The target is a DUF5329 family protein from Pontibacter.

Target sequence: MLRYVMLGFILLLSSGSLLAGNTLLPAGSVKEHTKVELTEVQKVHRLIQFVRGMKDATFVRNGSEHTCKEAADHLQSKWEKHKNSIGSARDFIEKLASKSGFSGEPYKIRFKDGTEHTTNAILTKELERLESL

Starting nanobody, numbered sequentially along the chain: QVQLVESGGGVVQPGRSLRLSCAASGFLSSFTVIGWYRQAPGKQRELVARILRKTGSINYADSVKGRFTISRDNSKNTMYLQMNSLKPEDTAVYYCAALLESSMSDDYDYWGQGTQVTVSS

This is the structural model for those sequences.
């Protein structure tokens, strides 16, 4: 079990709201736990920790292999340096976590079975999961 | 620690060729990104050519594509820039730069001191 996946089980969704269209949870979606609406900063931290928890995967940047712990440290550093210009977790993914500034090539994660996906796709999927909790 | 030393610059007439060399000293580990950059007076440093060692991917600036060729001799720890059909707008100080394979930096780990290339009629 990845630590980040366990943190993802802090699935306190905000209570459903029947108010105006900014409320995403349908009224018929009754949960016994409180819905927690994550701030964009909290979403960024969750995405970085999600990468950090990928113990059996390899981060690929400029063709070179790194641990996902090293990748998470790198993303954290980019976030700290640039966060004043980043307005959302999606913006973080697009601007800081998707491709090398040196080559323009996508960051990728290679899994134990040898499959490889862009870091953009992986983080976008996790962000969608976080936003649907 | 690594030092990068450029050589091969000079003054040449338009249409001529030069070959720049970038020698690494004290370098025993591999770089993942190696490149040539140039800076003309009063302008920002710009990419000329770069190679990703692991994939072999090469990128050239549009202004030099088809005229310049980056290459590497691993046995000599030396990178080259073959510059053909030189134009006055190629006049600049040329720098080599390298990123260590282990580095997660957004900036190159090493820069050379530069070599002047002047193309004039």
């Amino acid at each position: 079990m990845l630590r980040y996946v366990m943190l993802g089980f802090i699935l306190l969704l905000s209570s459903g709201s029947l108010l105006a269209g900014n409320t995403l949870l349908p009224a018929g979606s009754v949960k016994e736990h409180t819905k927690v609406e994550l701030t964009e900063v909290q979403k960024v931290h969750r995405l970085i920790q999600f990468v950090r928890g990928m113990k059996d995967a390899t981060f690929v940047r400029n063709g070179s292999e790194h641990t996902c712990k090293e990748a998470a440290d790198h993303l954290q550093s980019k976030w700290e340096k640039h966060k004043n210009s980043i307005g959302s977790a999606r913006d973080f993914i697009e601007k800081l976590a998707s491709k090398s500034g040196f080559s323009g090539e996508p960051y990728k994660i290679r899994f134990k079975d040898g499959t490889e996906h862009t870091t953009n796709a992986i983080l976008t999927k996790e962000l969608e999961r976080l936003e649907s909790l | 620690q690594v030092q990068l030393v450029e050589s091969g610059g000079g003054v040449v007439q338009p249409g001529r060729s030069l070959r720049l060399s970038c020698a690494a000293s004290g370098f025993l580990s591999s770089f993942t990104v190696i490149g040539w950059y140039r800076q003309a007076p009063g302008k920002q440093r710009e990419l000329v050519a770069r190679i990703l060692r692991k994939t072999g991917s090469i990128n050239y600036a549009d202004s030099v594509k088809g005229r310049f060729t980056i290459s590497r001799d691993n046995s000599k720890n030396t990178m080259y820039l073959q510059m053909n059909s030189l134009k006055p707008e190629d006049t600049a100080v040329y720098y080599c730069a390298a990123l260590l394979e282990s580095s997660m930096s957004d900036d190159y780990d090493y820069w050379g001191q530069g070599t002047q290339v002047t193309v004039s009629s």

All structures and outcomes here are computed predictions, and none has been measured experimentally.

## Variant 1: positions 50, 59 and 102

What follows from changing the binder's Arg50 to Tyr, Asn59 to Pro and Ser102 to Thr? The variant comes out behind in the prediction, so the starting design remains the incumbent. Arg50 originally lies against target Phe102 and hydrogen-bonds to its backbone. Losing that may matter, but the variant has no reliable pose to inspect.

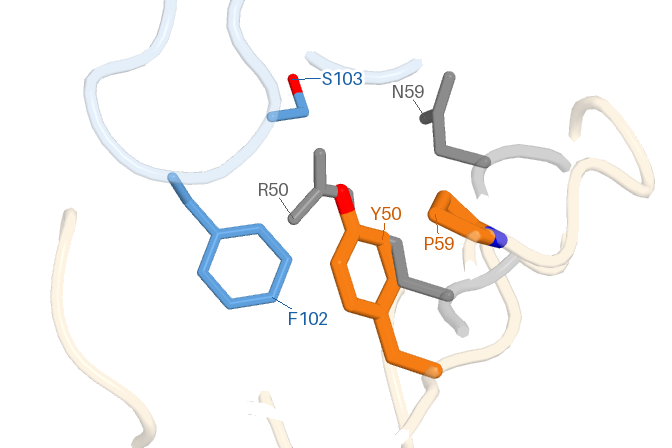
Arg50 to Tyr and Asn59 to Pro, with old side chains gray, new ones orange, and target Phe102 and Ser103 blue. Only one of the repeated predictions is pictured each time, with dashes for its possible hydrogen bonds; a bond that most other predictions lack is treated as absent in the text.

## Variant 2: positions 52 and 103

How do Leu52 to Ile and Ser103 to Gly fare in the binder? Together they are predicted to destabilize the complex. In the incumbent, Leu52 touches target Asn62, Ser103 and Glu105, while the backbone of binder Ser103 bonds to target Arg61. The new pose is too uncertain to explain the setback.

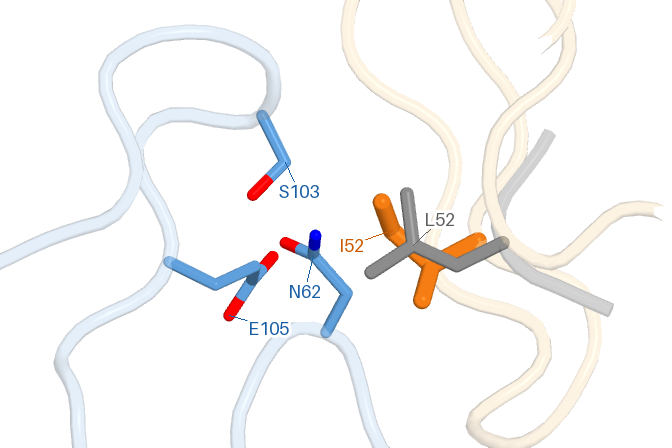
Leu52 to Ile beside target Asn62, Ser103 and Glu105.

## Variant 3: positions 103, 108 and 109

What if the binder's CDR3 loop takes Ser103 to Gly, Tyr108 to Lys and Asp109 to Glu? This is predicted to stabilize the complex greatly, and it becomes the incumbent. Gly103 keeps the backbone bond to target Arg61. Position 108 lets go of target Phe102, while position 109 now reaches it.

The binder shifts: its framework Tyr37 meets that ring and bonds to the residue's backbone in place of Arg50, and its Thr32 loses hydrogen bonds to target Asn62 and Ser64. A better seat for the ring may explain the gain, though no single replacement can be credited.

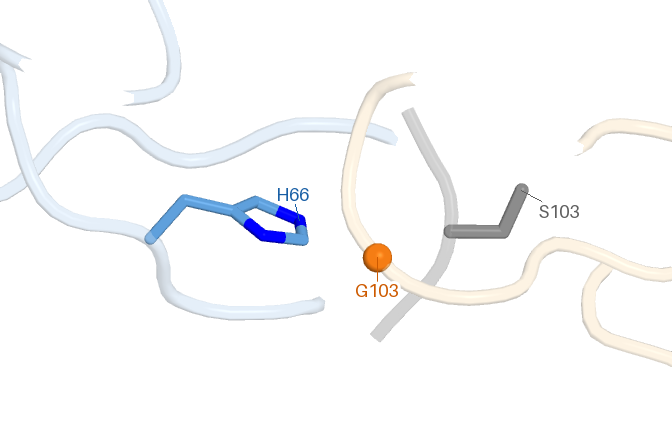
Binder Ser103 to Gly, shown with target His66.

## Variant 4: positions 99 and 109

What do Leu99 to Tyr and Glu109 to Asp do? They are predicted to be very harmful. Both positions touch target Phe102 before and after, so the contacts leave the cause open. Possibly the bulkier tyrosine fits the ring less well than leucine.

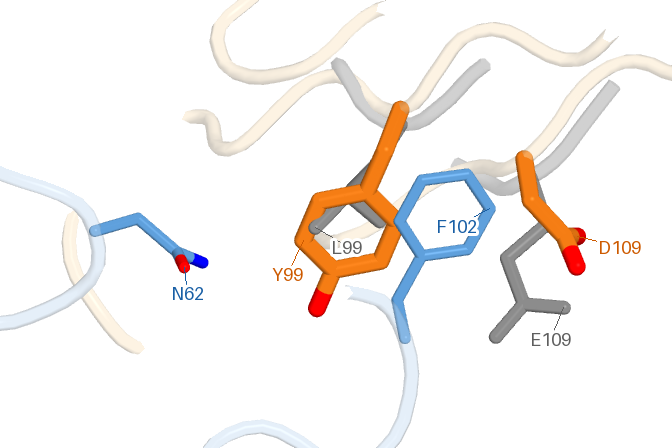
Leu99 to Tyr and Glu109 to Asp near target Asn62 and Phe102.

## Variant 5: positions 52, 107 and 109

Where do Leu52 to Tyr, Asp107 to Lys and Glu109 to Thr leave the design? It falls far behind in the prediction, with no dependable pose. In the incumbent, Leu52 meets target Asn62 and Glu105, Glu109 meets target Phe102, and Asp107 forms a salt bridge with target Arg61. Lysine could turn that last attraction into repulsion.

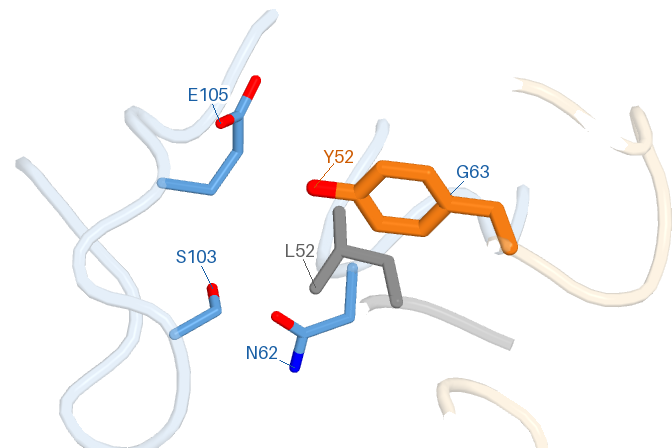
Leu52 to Tyr among target Asn62, Gly63, Ser103 and Glu105.

## Variant 6: positions 52 and 102

How does the binder respond to Leu52 to Ile with Ser102 to Arg? The pair is predicted to be helpful and is carried forward into the new incumbent. Like leucine, Ile52 rests against target Asn62 and Glu105, and binder position 102 makes no lasting contact either way, so the gain is unexplained. Ile52 also appears in the losing variant 2, which suggests that context matters.

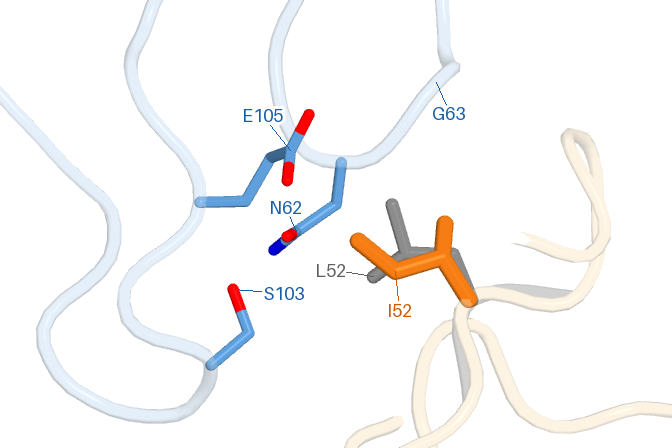
Leu52 to Ile with target Asn62, Gly63, Ser103 and Glu105.

## Variant 7: positions 52 and 54

What comes of Ile52 to His and Lys54 to Asn? They are predicted to destabilize the complex severely. Position 52 trades target Asn62 and Glu105 for Gly63 and a hydrogen bond to Ser64, while position 54 leaves target Gly63. Binder Val33 also parts from target Asn62 and Ser103. The new bonding apparently cannot repay the lost packing.

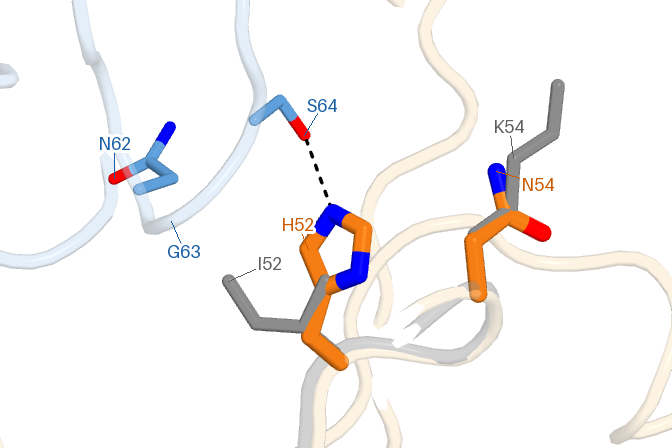
Ile52 to His and Lys54 to Asn near target Asn62, Gly63 and Ser64, with the old binder overlaid on the new pose.

## Variant 8: positions 52, 57 and 101

What about Ile52 to Thr, Ser57 to Arg and Glu101 to Tyr? The variant comes out far behind in the prediction and cannot be placed with confidence. The incumbent's Glu101 makes a salt bridge with target Arg61 and a hydrogen bond with target Asn62. Tyrosine lacks the charge for that bridge, which is one plausible cause.

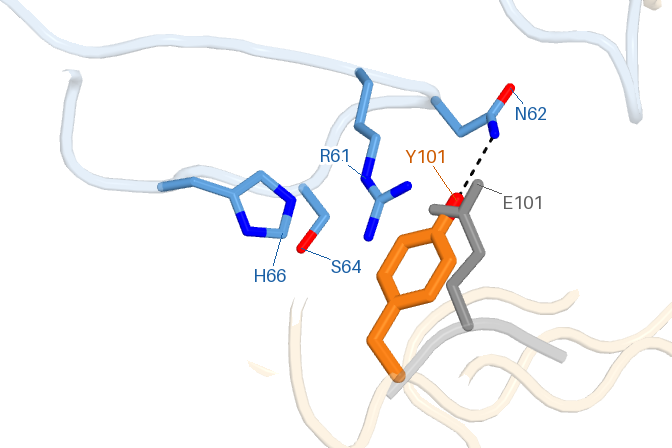
Glu101 to Tyr beside target Arg61, Asn62, Ser64 and His66.

## Variant 9: positions 50 and 97

How do Arg50 to Asn and Ala97 to Leu compare with the incumbent? They are predicted to do considerable harm. Asn50 keeps the bond to target Ser103's backbone but loses the salt bridge to target Glu105. Leu97 still touches target Phe102, yet binder Tyr37 and Trp111 no longer press against it, perhaps crowded out.

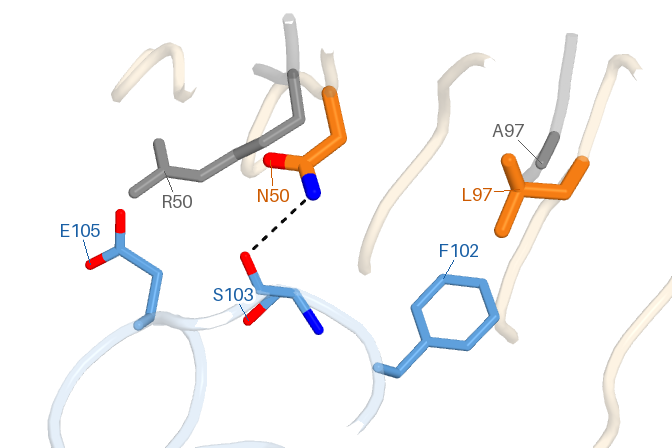
Arg50 to Asn and Ala97 to Leu with target Phe102, Ser103 and Glu105.

## Variant 10: positions 57 and 97

What is the effect of Ser57 to Arg with Ala97 to Glu? The complex is predicted to be strongly destabilized. Arg57 gains a salt bridge to target Glu105, but binder Arg50 loses its own. Glu97 only grazes target Phe102, and binder Tyr37 loses hold of it. A charge probably suits this hydrophobic spot poorly.

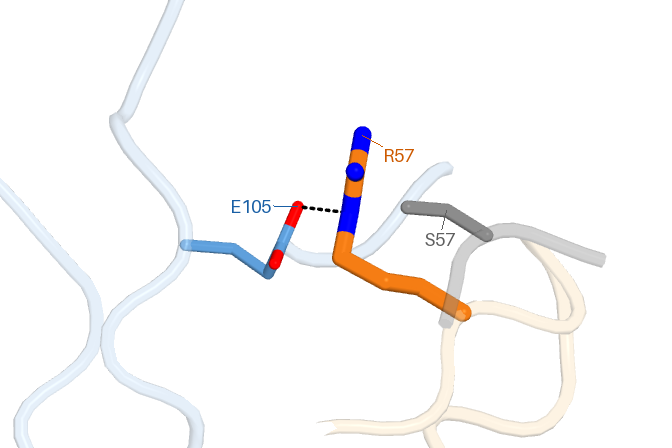
Ser57 to Arg next to target Glu105.

## Variant 11: positions 103, 105 and 109

What happens with the binder's Gly103 to Ser, Ser105 to Leu and Glu109 to Asp? They are predicted to be harmless but no real help, so the incumbent stays. Contacts with target Arg61 and Phe102 persist, and Leu105 adds packing against target Asp73 and His74. Tolerance of Asp109 here points toward Tyr99 as the trouble in variant 4.

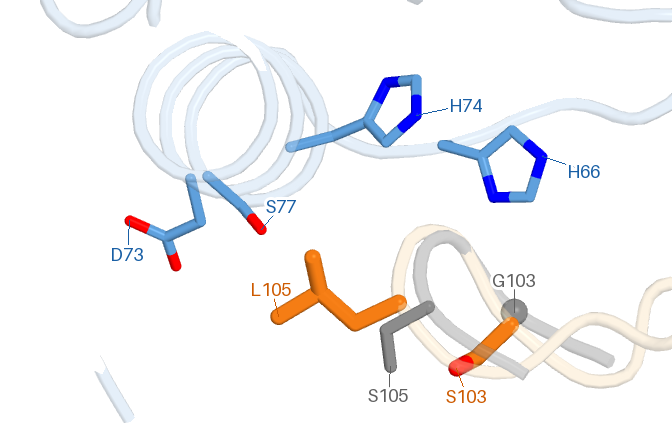
Gly103 to Ser and Ser105 to Leu near target His66, Asp73, His74 and Ser77.

## Variant 12: positions 50 and 103

How do Arg50 to Lys and Gly103 to Glu turn out? They come out behind in the prediction. Lys50 preserves the bonds to target Ser103 and Glu105 but not the packing against the serine. Glu103 loses the backbone bond to target Arg61, and binder Asp107 loses its salt bridge there. Either disturbance could be responsible.

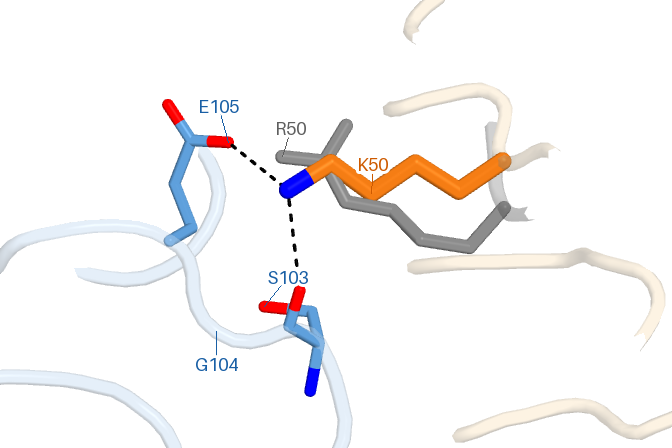
Arg50 to Lys alongside target Ser103, Gly104 and Glu105.

## Variant 13: positions 54 and 99

What do Lys54 to Gln and Leu99 to Gln bring? A large destabilization is predicted, although the two positions still touch target Gly63 and Phe102, respectively. One reading is that a polar amide is a poorer partner than leucine for an aromatic ring.

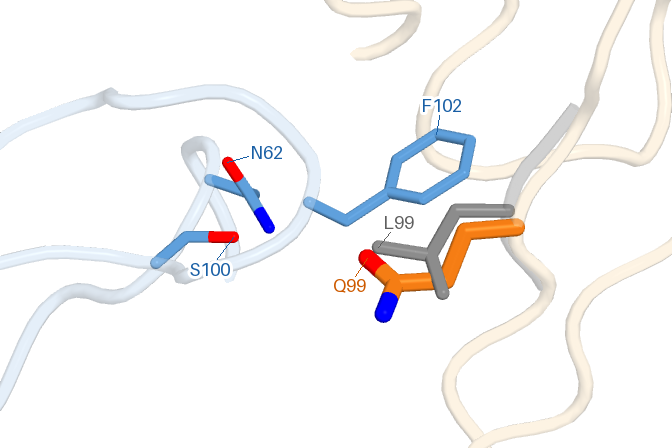
Leu99 to Gln near target Asn62, Ser100 and Phe102.

## Variant 14: positions 33, 55 and 107

Where do Val33 to Pro, Thr55 to Asp and Asp107 to Ser lead? The variant lands far behind in the prediction. Position 33 keeps target Asn62 but loses target Phe102 and Ser103, and position 107 gives up its salt bridge to target Arg61. Binder Ile52 and Lys54 also lose their packing, so the damage seems widespread.

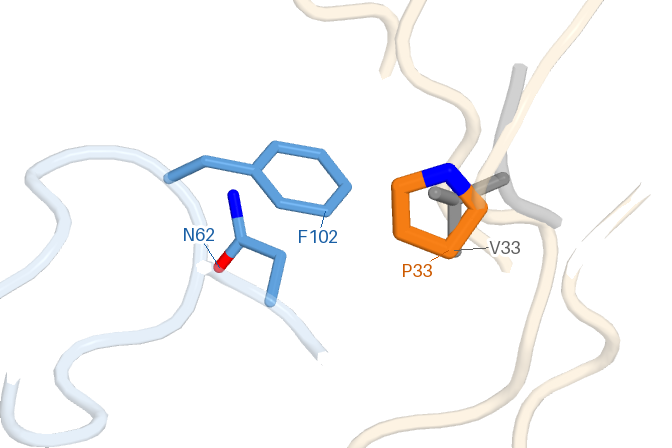
Val33 to Pro by target Asn62 and Phe102, with the old binder superimposed on the new pose.

## Variant 15: positions 97, 98 and 104

What results from Ala97 to Trp, Ala98 to Met and Met104 to Thr? The set is predicted to be very harmful. Met104 spans target Phe59, Arg61, His66, Glu70 and His74, whereas the shorter threonine reaches only target Asp73 and His74. Trp97 touches target Phe102, but binder Val33 and Tyr37 lose their packing there, again suggesting crowding.

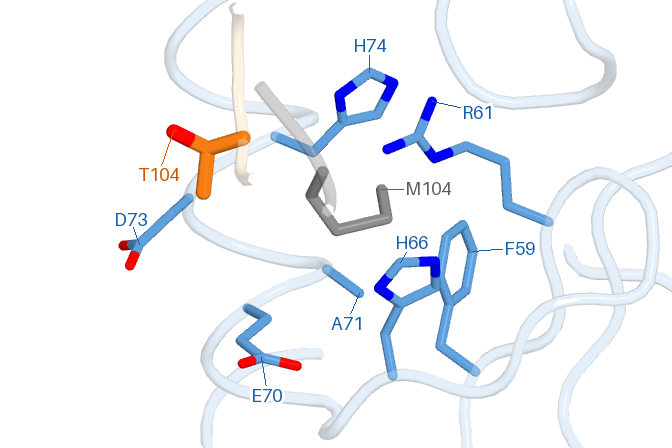
Met104 to Thr amid target Phe59, Arg61, His66, Glu70, Asp73 and His74.

## Variant 16: positions 52 and 107

How does the design fare with Ile52 to Gln and Asp107 to Tyr? It comes out behind in the prediction. Gln52 hydrogen-bonds to target Glu105 instead of packing against it, and Tyr107 exchanges the salt bridge with target Arg61 for contact with target His74. The new interactions seem worth less than the old.

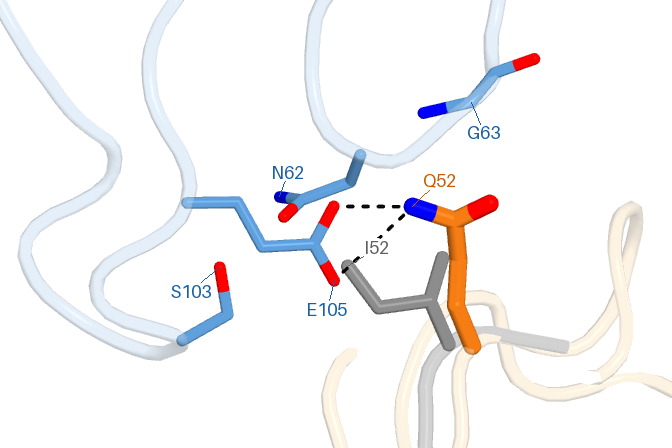
Ile52 to Gln with target Asn62, Gly63, Ser103 and Glu105.

## The resulting design

The best design overall is variant 6, far ahead of the start in the prediction and with a confidently modelled interface. It carries Leu52 to Ile, Ser102 to Arg, Ser103 to Gly, Tyr108 to Lys and Asp109 to Glu.

Final sequence: QVQLVESGGGVVQPGRSLRLSCAASGFLSSFTVIGWYRQAPGKQRELVARIIRKTGSINYADSVKGRFTISRDNSKNTMYLQMNSLKPEDTAVYYCAALLERGMSDDKEYWGQGTQVTVSS

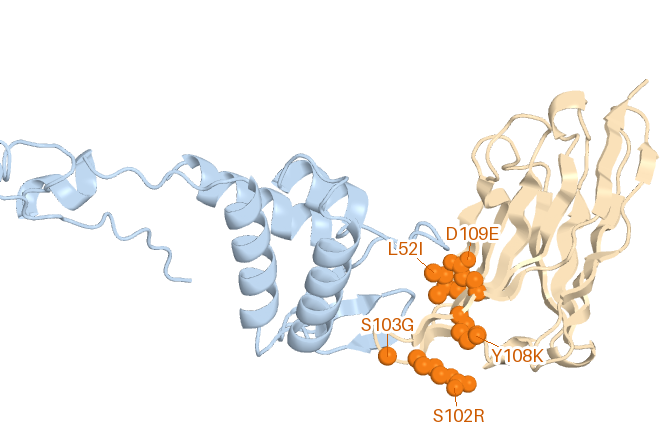
The whole final complex, with the target pale blue, the binder pale orange and side chains that differ from the start as orange spheres.

## What this target wants

Because replacements always come in groups, these preferences are inferences. The predictions favor surrounding target Phe102 with binder Val33, Tyr37, Ala97, Leu99, Glu109 and Trp111, keeping position 97 small and position 99 aliphatic. At target Arg61, they favor acidic side chains at binder positions 101 and 107, plus a backbone bond from glycine or serine at 103. Nearby, a long, flexible binder Met104 reaches from target Phe59 to His74.

Along target Asn62, Ser103 and Glu105, they favor binder Arg50 for both charge and packing, with a branched hydrophobic residue at 52. They disfavor bulk or charge at binder position 97, polar or aromatic residues at 52 and 99, and removing the acids that face target Arg61, even when new contacts appear in exchange.